The binder covers a largely hydrophobic patch on a four helix bundle protein from Pseudomonadota. Neighbouring helices form this surface, with aromatic and aliphatic side chains in the middle and lysines and glutamates around the rim.

Target sequence: MEREFKHPQIFADVLTLSQLYYPLHNNLPKPFRFAVGELILSELAECLRLIVLANAVDKQNAAGRTEGGAYVRKVRASVEVIRGFLLLAWKLKFVSHGAMTELSSRLEAIAKQAARWEQWFERSA

The starting design is a three-helix minibinder of 63 residues: QDLPEEIAEFFKEFLSPEIIEEVVEKLREIAAKSDDGGEDFDEEDIEMAKRLMELLEEILAQQ

Predicted complex (target, then binder):
């Protein structure tokens, strides 16, 4: 059996990222919070949804594995969008360097897990 | 301090023009509400929304 991907870890990491982001969201200047912060929240929720969908595919079926890979690619895209918005917030000084460092570390861990999960789906399909 | 150029160079891979345009549209809606005397955004918020919109439009123009 190929190395098993454990979806609980990536899901938990996105939840942790969401928990760390929420206080920062509430402290964003109001116009930025409504224009950009809400999109960050939407992308975080989308990541959680896509992780659940990827885990639920029929892994014994080639079509199911192809579908799972597509969901994981979308997780990777959402992570990059979140990263971009947080970098903008940091450059505008709305997010501290310490907070940005921790968020970036968590985003990198999620991205690496998603990349390994996508690779698993591609090799299995 | 050419912030738009710095941001554009840094974010090319992460923020597509379509996403930036979506953010600009949301900021425009905020600015329009203040022009109507909206209670949700004070004058300082409206000024910030307009400055953010200008920054992002410059980023779009550099792409």
């Amino acid at each position: 059996m190929e190395r098993e991907f454990k979806h609980p870890q990536i899901f938990a990491d996105v939840l942790t990222l969401s928990q760390l982001y929420y206080p920062l969201h509430n402290n964003l200047p109001k116009p930025f919070r409504f224009a950009v912060g809400e999109l960050i929240l939407s992308e975080l929720a989308e990541c959680l949804r896509l992780i659940v969908l990827a885990n639920a595919v029929d892994k014994q079926n080639a079509a199911g594995r192809t579908e799972g890979g597509a969901y994981v690619r979308k997780v990777r895209a959402s992570v990059e969008v979140i990263r971009g918005f947080l970098l903008l917030a940091w450059k505008l000084k709305f997010v501290s360097h310490g907070a940005m460092t921790e968020l970036s570390s968590r985003l990198e861990a999620i991205a690496k897990q998603a990349a390994r999960w996508e690779q698993w789906f591609e090799r299995s399909a | 301090q050419d912030l738009p150029e710095e941001i554009a160079e840094f974010f090319k891979e992460f923020l597509s023009p379509e996403i930036i345009e979506e953010v600009v549209e949301k900021l425009r809606e905020i600015a329009a509400k203040s022009d109507d005397g909206g209670e949700d955004f004070d004058e300082e918020d409206i000024e910030m929304a307009k400055r953010l919109m200008e920054l992002l439009e410059e980023i779009l123009a550099q792409q």

All structures and outcomes here are computed, and none has been checked by experiment. Each round mutates the best design so far. Target residues are marked as such; all others belong to the binder.

## Round 1

Problem: What do F14V in helix 1, L15F in the following loop and V23I in helix 2 do together?

Solution: Predicted binding is weaker, so the starting design stays. F14 lay across target E80, R83, G84 and L87, whereas the smaller valine meets only target V81. I23 adds target L39 and F15 keeps leucine's partners, but I7 leaves target L88. The losses along helix 1 may outweigh the gain.

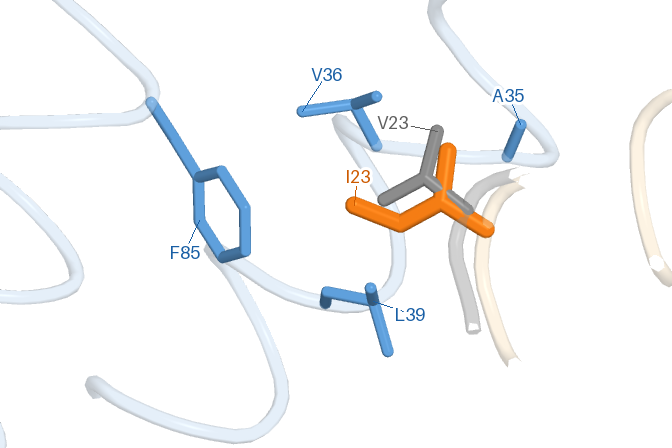
V23I beside target V36, L39 and F85, with the old side chain gray, the new one orange and target residues blue. Each close-up shows one of several predicted models, with close polar atoms joined by dashes; the description keeps to bonds found in a majority of the models.

## Round 2

Problem: How do F10Y in helix 1 and F41W in the second loop fare?

Solution: The predicted effect is positive, and both are carried forward. W41 keeps target K30 and F34 and adds target P31, plausibly because its broader ring can cover the proline too. K26 and I30 also gain target F34. Y10 still rests on target L87, and the mutations' contributions cannot be separated.

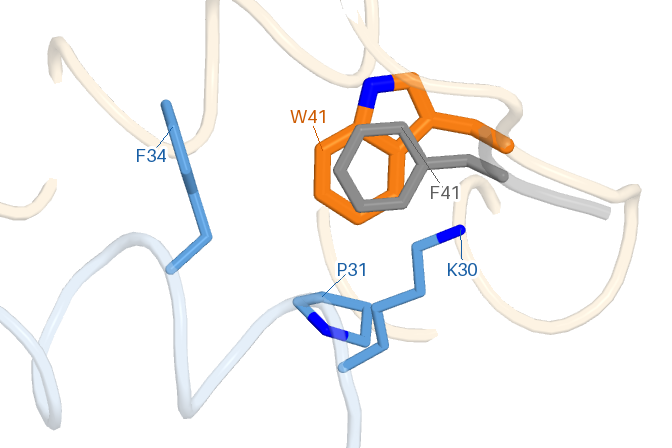
F41W with target K30, P31 and F34.

## Round 3

Problem: What happens when L15F joins V23M and L27F in helix 2?

Solution: Predicted affinity is much lower, and the set is dropped. F27 spreads from target A35 onto target F32 and V36, but position 23 loses target A35, E22 loses target L39 and K26 loses target F34. The added bulk may disturb how helix 2 sits.

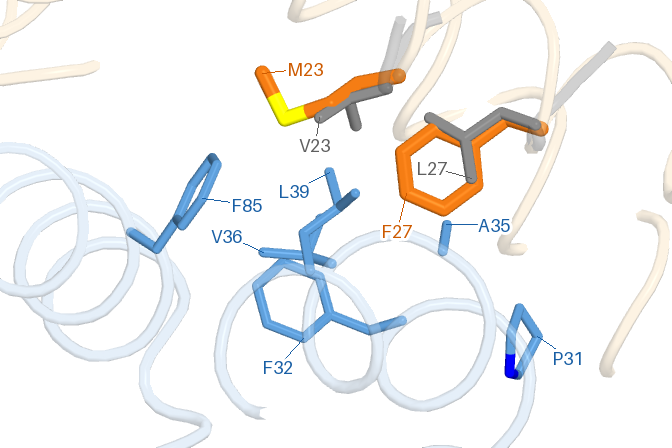
V23M and L27F near target F32, A35, V36 and F85.

## Round 4

Problem: And L15F with E22K in helix 2 and M48F in helix 3?

Solution: Predicted binding is stronger, making this the best design so far. K22 still touches target L39 and forms a salt bridge with target E43, which glutamate could not do. The binder shifts, and Y10 hydrogen-bonds to the backbone of target G84. F15 retains target V81, G84 and F85, while F48 keeps only target P31. The new polar contacts are a plausible cause.

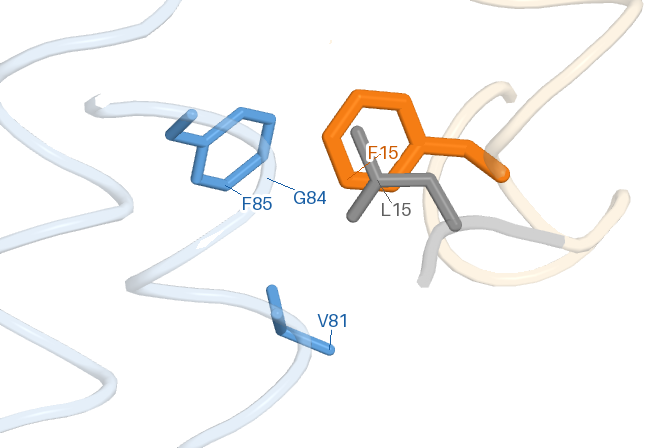
L15F against target V81, G84 and F85.

## Round 5

Problem: How does helix 1 respond to E6Q, Y10I and F11Q?

Solution: The predicted effect is strongly negative. Isoleucine has no hydroxyl to offer target G84 and lands on target R83 instead. Polar Q11 gives up the ring's contacts with target F85 and L88, while position 6 had little to lose. The binder moves, separating K22 from target E43.

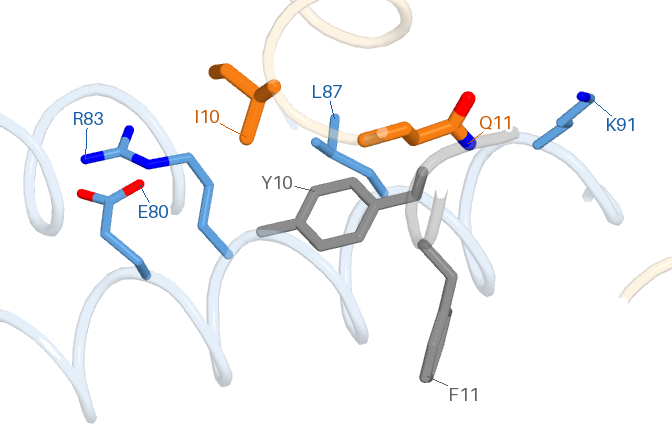
Y10I and F11Q near target R83 and L87, with the old binder overlaid on the new pose.

## Round 6

Problem: What follows from I30V in helix 2 and the reversion W41F?

Solution: Predicted affinity is lower. Both smaller side chains keep target F34 but lose target P31, and K26 loses its salt bridge to target E38. Reaching the proline appears to be useful.

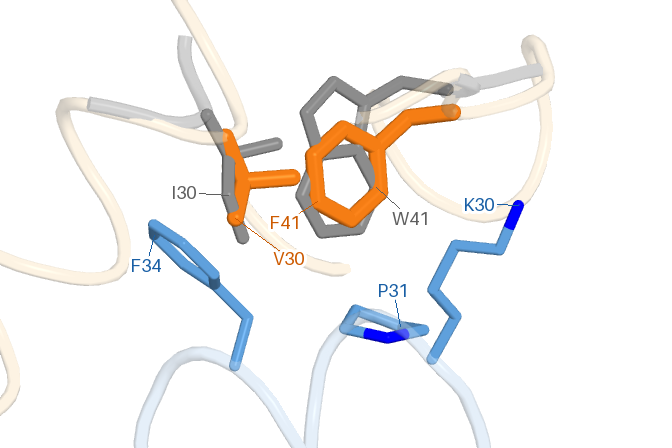
W41F and I30V beside target K30, P31 and F34.

## Round 7

Problem: What do V23F, E29D and I30L, all in helix 2, bring?

Solution: Predicted binding is far weaker, and the binder cannot be placed reliably. V23 had fitted against target L39 and F85, with E29 and I30 on target F34. A phenyl ring may be too large for the valine's space, though that is conjecture.

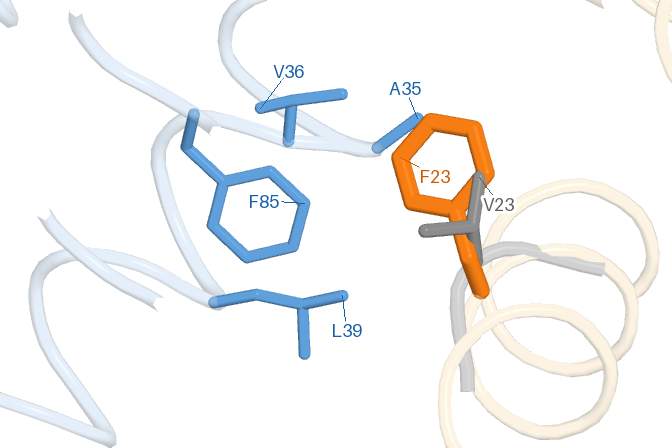
V23F near target V36, L39 and F85, with the variant superimposed on the earlier pose.

## Round 8

Problem: What if E6G in helix 1 accompanies the reversions Y10F and F15L?

Solution: The result is much lower predicted affinity. F10 still touches target G84 but lacks the hydroxyl for the hydrogen bond. L15 holds target F85 while losing target V81 and G84, and the salt bridges from K22 and K26 disappear. Flexible glycine may also loosen helix 1.

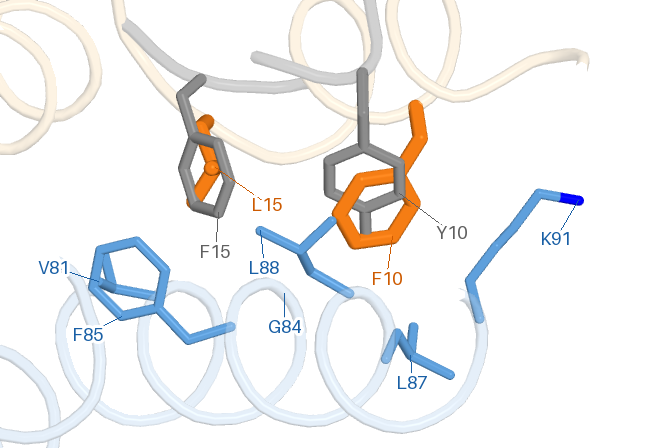
Y10F and F15L among target V81, G84, F85 and L88.

## Round 9

Problem: How do the basic replacements F15K, K22R and K26R perform?

Solution: Their predicted effect is strongly negative. The arginines preserve the salt bridges to target E43 and E38, but K15 abandons target V81, G84 and F85, and Y10 loses its hydrogen bond. A charge facing that nonpolar patch is the likeliest culprit.

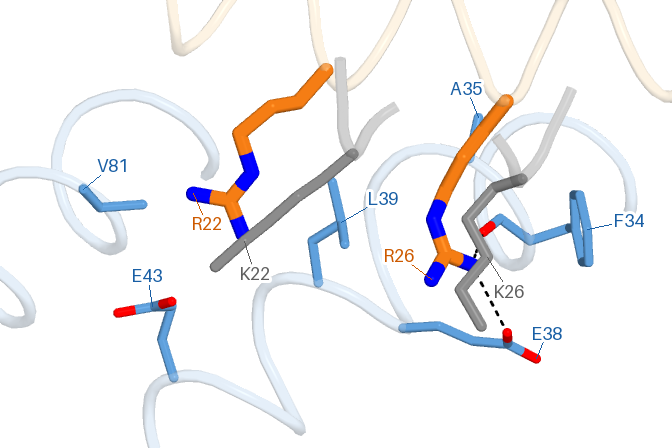
K26R and K22R with target F34, E38, L39 and E43.

## Round 10

Problem: Where do F11E, F15Y and L27M take the design?

Solution: Toward far weaker predicted binding. Charged E11 loses target F85 and L88, and M27 only grazes target A35. The binder shifts, taking Y15 over to target L88 and K91 and breaking Y10's hydrogen bond. As in round 5, removing F11 may unseat helix 1.

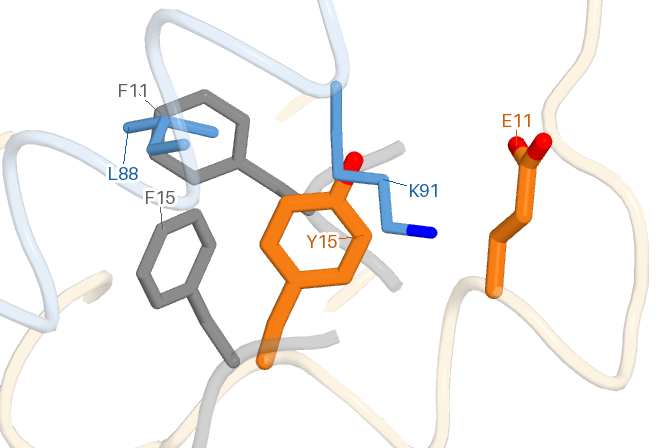
F15Y and F11E near target L88 and K91, with the old binder overlaid on the new pose.

## Round 11

Problem: What comes of Y10D with I19Y and I30F in helix 2?

Solution: Predicted affinity is much lower, with no dependable model of the complex. Aspartate probably cannot replace Y10's ring against target G84, L88 and K91. Aromatics may also crowd the places where I19 met target V81 and F85 and I30 met target P31 and F34.

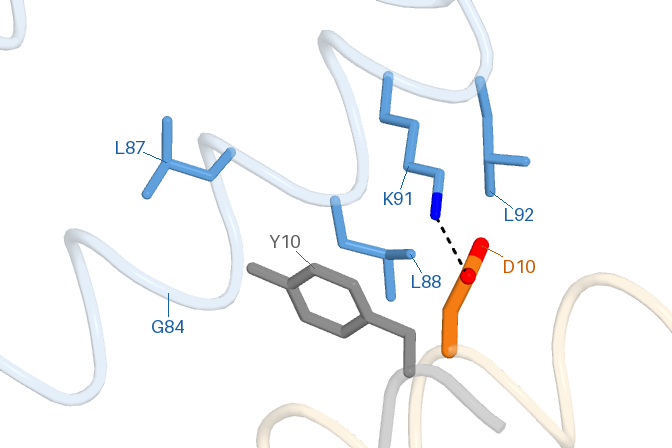
Y10D beside target G84, L88 and K91.

## Round 12

Problem: How about Y10M and V23S, plus D45Y in helix 3?

Solution: Predicted binding is far weaker, and the binder's position is uncertain. Methionine lacks the hydroxyl that bonded to target G84, and serine offers less nonpolar surface to target L39 and F85. Tyrosine adds bulk where D45 touched target P31. Any of these could contribute.

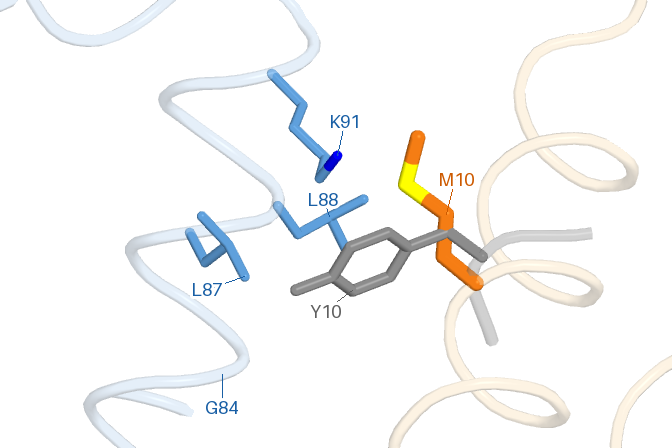
Y10M with target G84, L87, L88 and K91.

## Round 13

Problem: What is the effect of F15A, K26Y and W41Q?

Solution: The predicted effect is strongly negative, and no trustworthy arrangement emerges. The loops lose the rings that covered target V81 and F85 on one side and target P31 and F34 on the other. Tyrosine also lacks the charge that paired K26 with target E38.

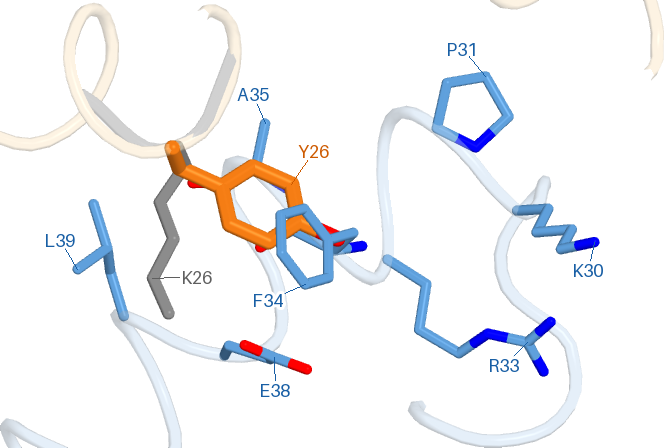
K26Y near target F34, A35 and E38, with the variant superimposed on the earlier pose.

## Round 14

Problem: What happens with the tyrosines E6Y, F11Y and F15Y?

Solution: Predicted affinity is much lower, and the binding geometry is unresolved. E6 was peripheral, but F11 and F15 both lay against target F85. Burying hydroxyls there without hydrogen-bond partners could be costly.

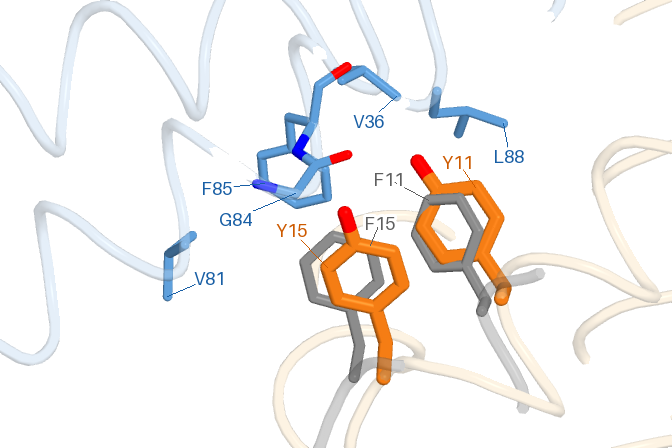
F15Y and F11Y around target V81, G84, F85 and L88.

## Round 15

Problem: How does the design take F15L, V23D and W41Y?

Solution: Predicted binding is much weaker, with no convincing placement. Aspartate puts a charge where valine met hydrophobic target L39 and F85, a likely penalty. Both loop side chains also shrink, so V23D cannot be blamed alone.

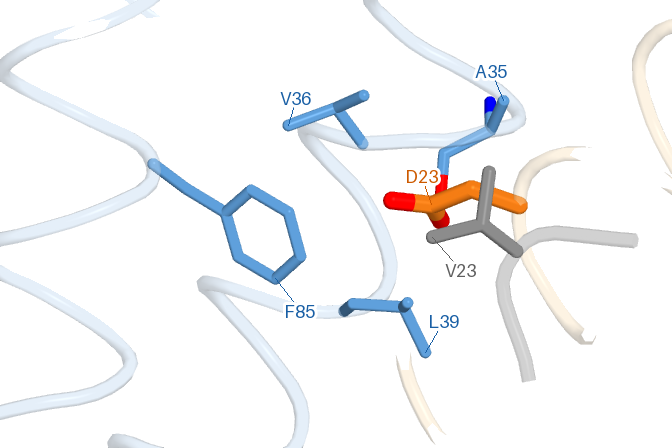
V23D beside target A35, V36, L39 and F85.

## Round 16

Problem: What do Q1K at the N-terminus, F14T in helix 1 and L52M in helix 3 change?

Solution: Predicted affinity is higher, and all three are kept. None of the old residues held a steady contact, including F14, which touched the target earlier on. Of the new ones, only T14 brushes target G84. I7 gains target L88 while F48 leaves target P31. These contacts do not clearly explain the improvement.

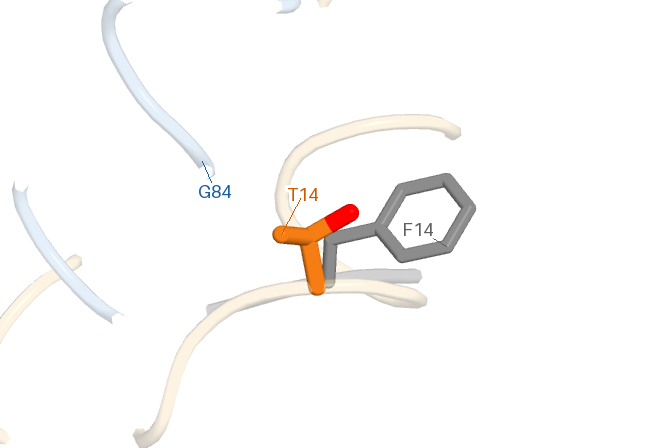
F14T next to target G84.

## Round 17

Problem: How does I7F in helix 1 combine with the loop mutations F15M and D40W?

Solution: The predicted effect is strongly negative. F7 loses target L92, M15 loses target V81, and K22 parts from target E43. Flexible methionine may cover its patch less well than a flat ring. W40 keeps the hydrogen bond to target K30, which uses the binder's backbone.

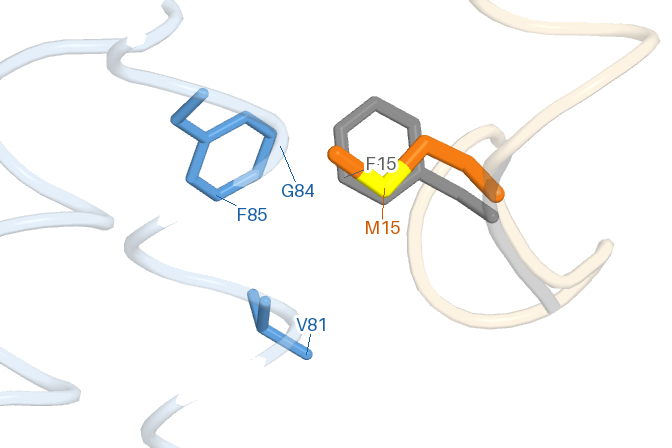
F15M against target V81, G84 and F85.

## Round 18

Problem: What do V23M, K26G and L27F do in helix 2?

Solution: They weaken predicted binding. Glycine cannot form the salt bridge to target E38 and only skims target F34 and A35, where lysine's long chain had rested. M23 trades target L39 for target V36, which F27 also reaches, and K22 loses target E43. The new packing apparently does not compensate.

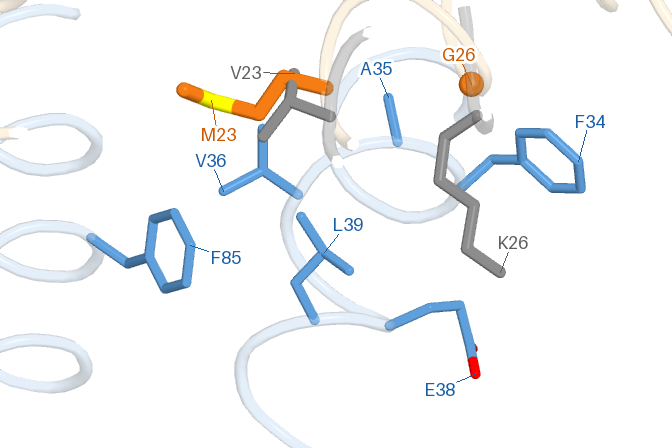
V23M and K26G with target F34, V36, E38 and L39.

## Round 19

Problem: What about L27F with its neighbour R28K?

Solution: Predicted affinity is lower. F27 touches target A35 just as leucine did, and position 28 stays off the interface. Elsewhere, F11 loses target F85 and K22 loses target E43, suggesting that the larger ring disturbs the wider fit.

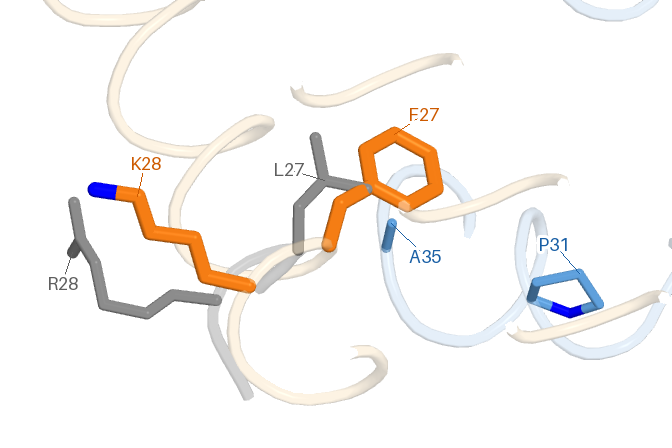
L27F and R28K near target P31 and A35.

## The final design

The best design overall comes from round 16 and carries Q1K, F10Y, F14T, L15F, E22K, F41W, M48F and L52M. Its predicted binding is far stronger than the starting design's, and its interface is modelled with confidence.

Final sequence: KDLPEEIAEYFKETFSPEIIEKVVEKLREIAAKSDDGGEDWDEEDIEFAKRMMELLEEILAQQ

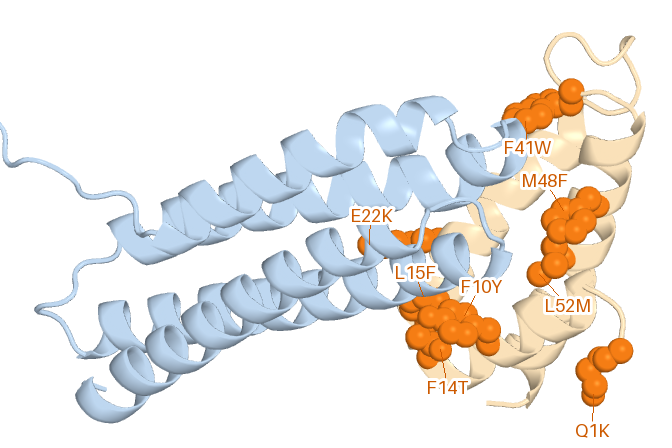
The final complex, with the target pale blue, the binder pale orange and side chains that differ from the start as orange spheres.

## What this target wants

Mutations always came in groups, so individual preferences are inferred. Around target V81, G84, F85, L88 and L92, the predictions favor a hydrophobic face: isoleucines at binder positions 7 and 19, phenylalanines at 11 and 15, and a tyrosine at 10 whose hydroxyl can reach the backbone of target G84.

Along helix 2, they favor aliphatic V23, L27 and I30, with K22 and K26 pairing with target E43 and E38. In the second loop, they favor a broad W41 ring over target K30, P31 and F34, beside the backbone hydrogen bond from position 40.

The predictions argue against polar or charged side chains at 11, 15 and 23, extra bulk at 23 and 27, smaller residues at 30 and 41, and changes that cost Y10 its hydrogen bond or the lysines their salt bridges.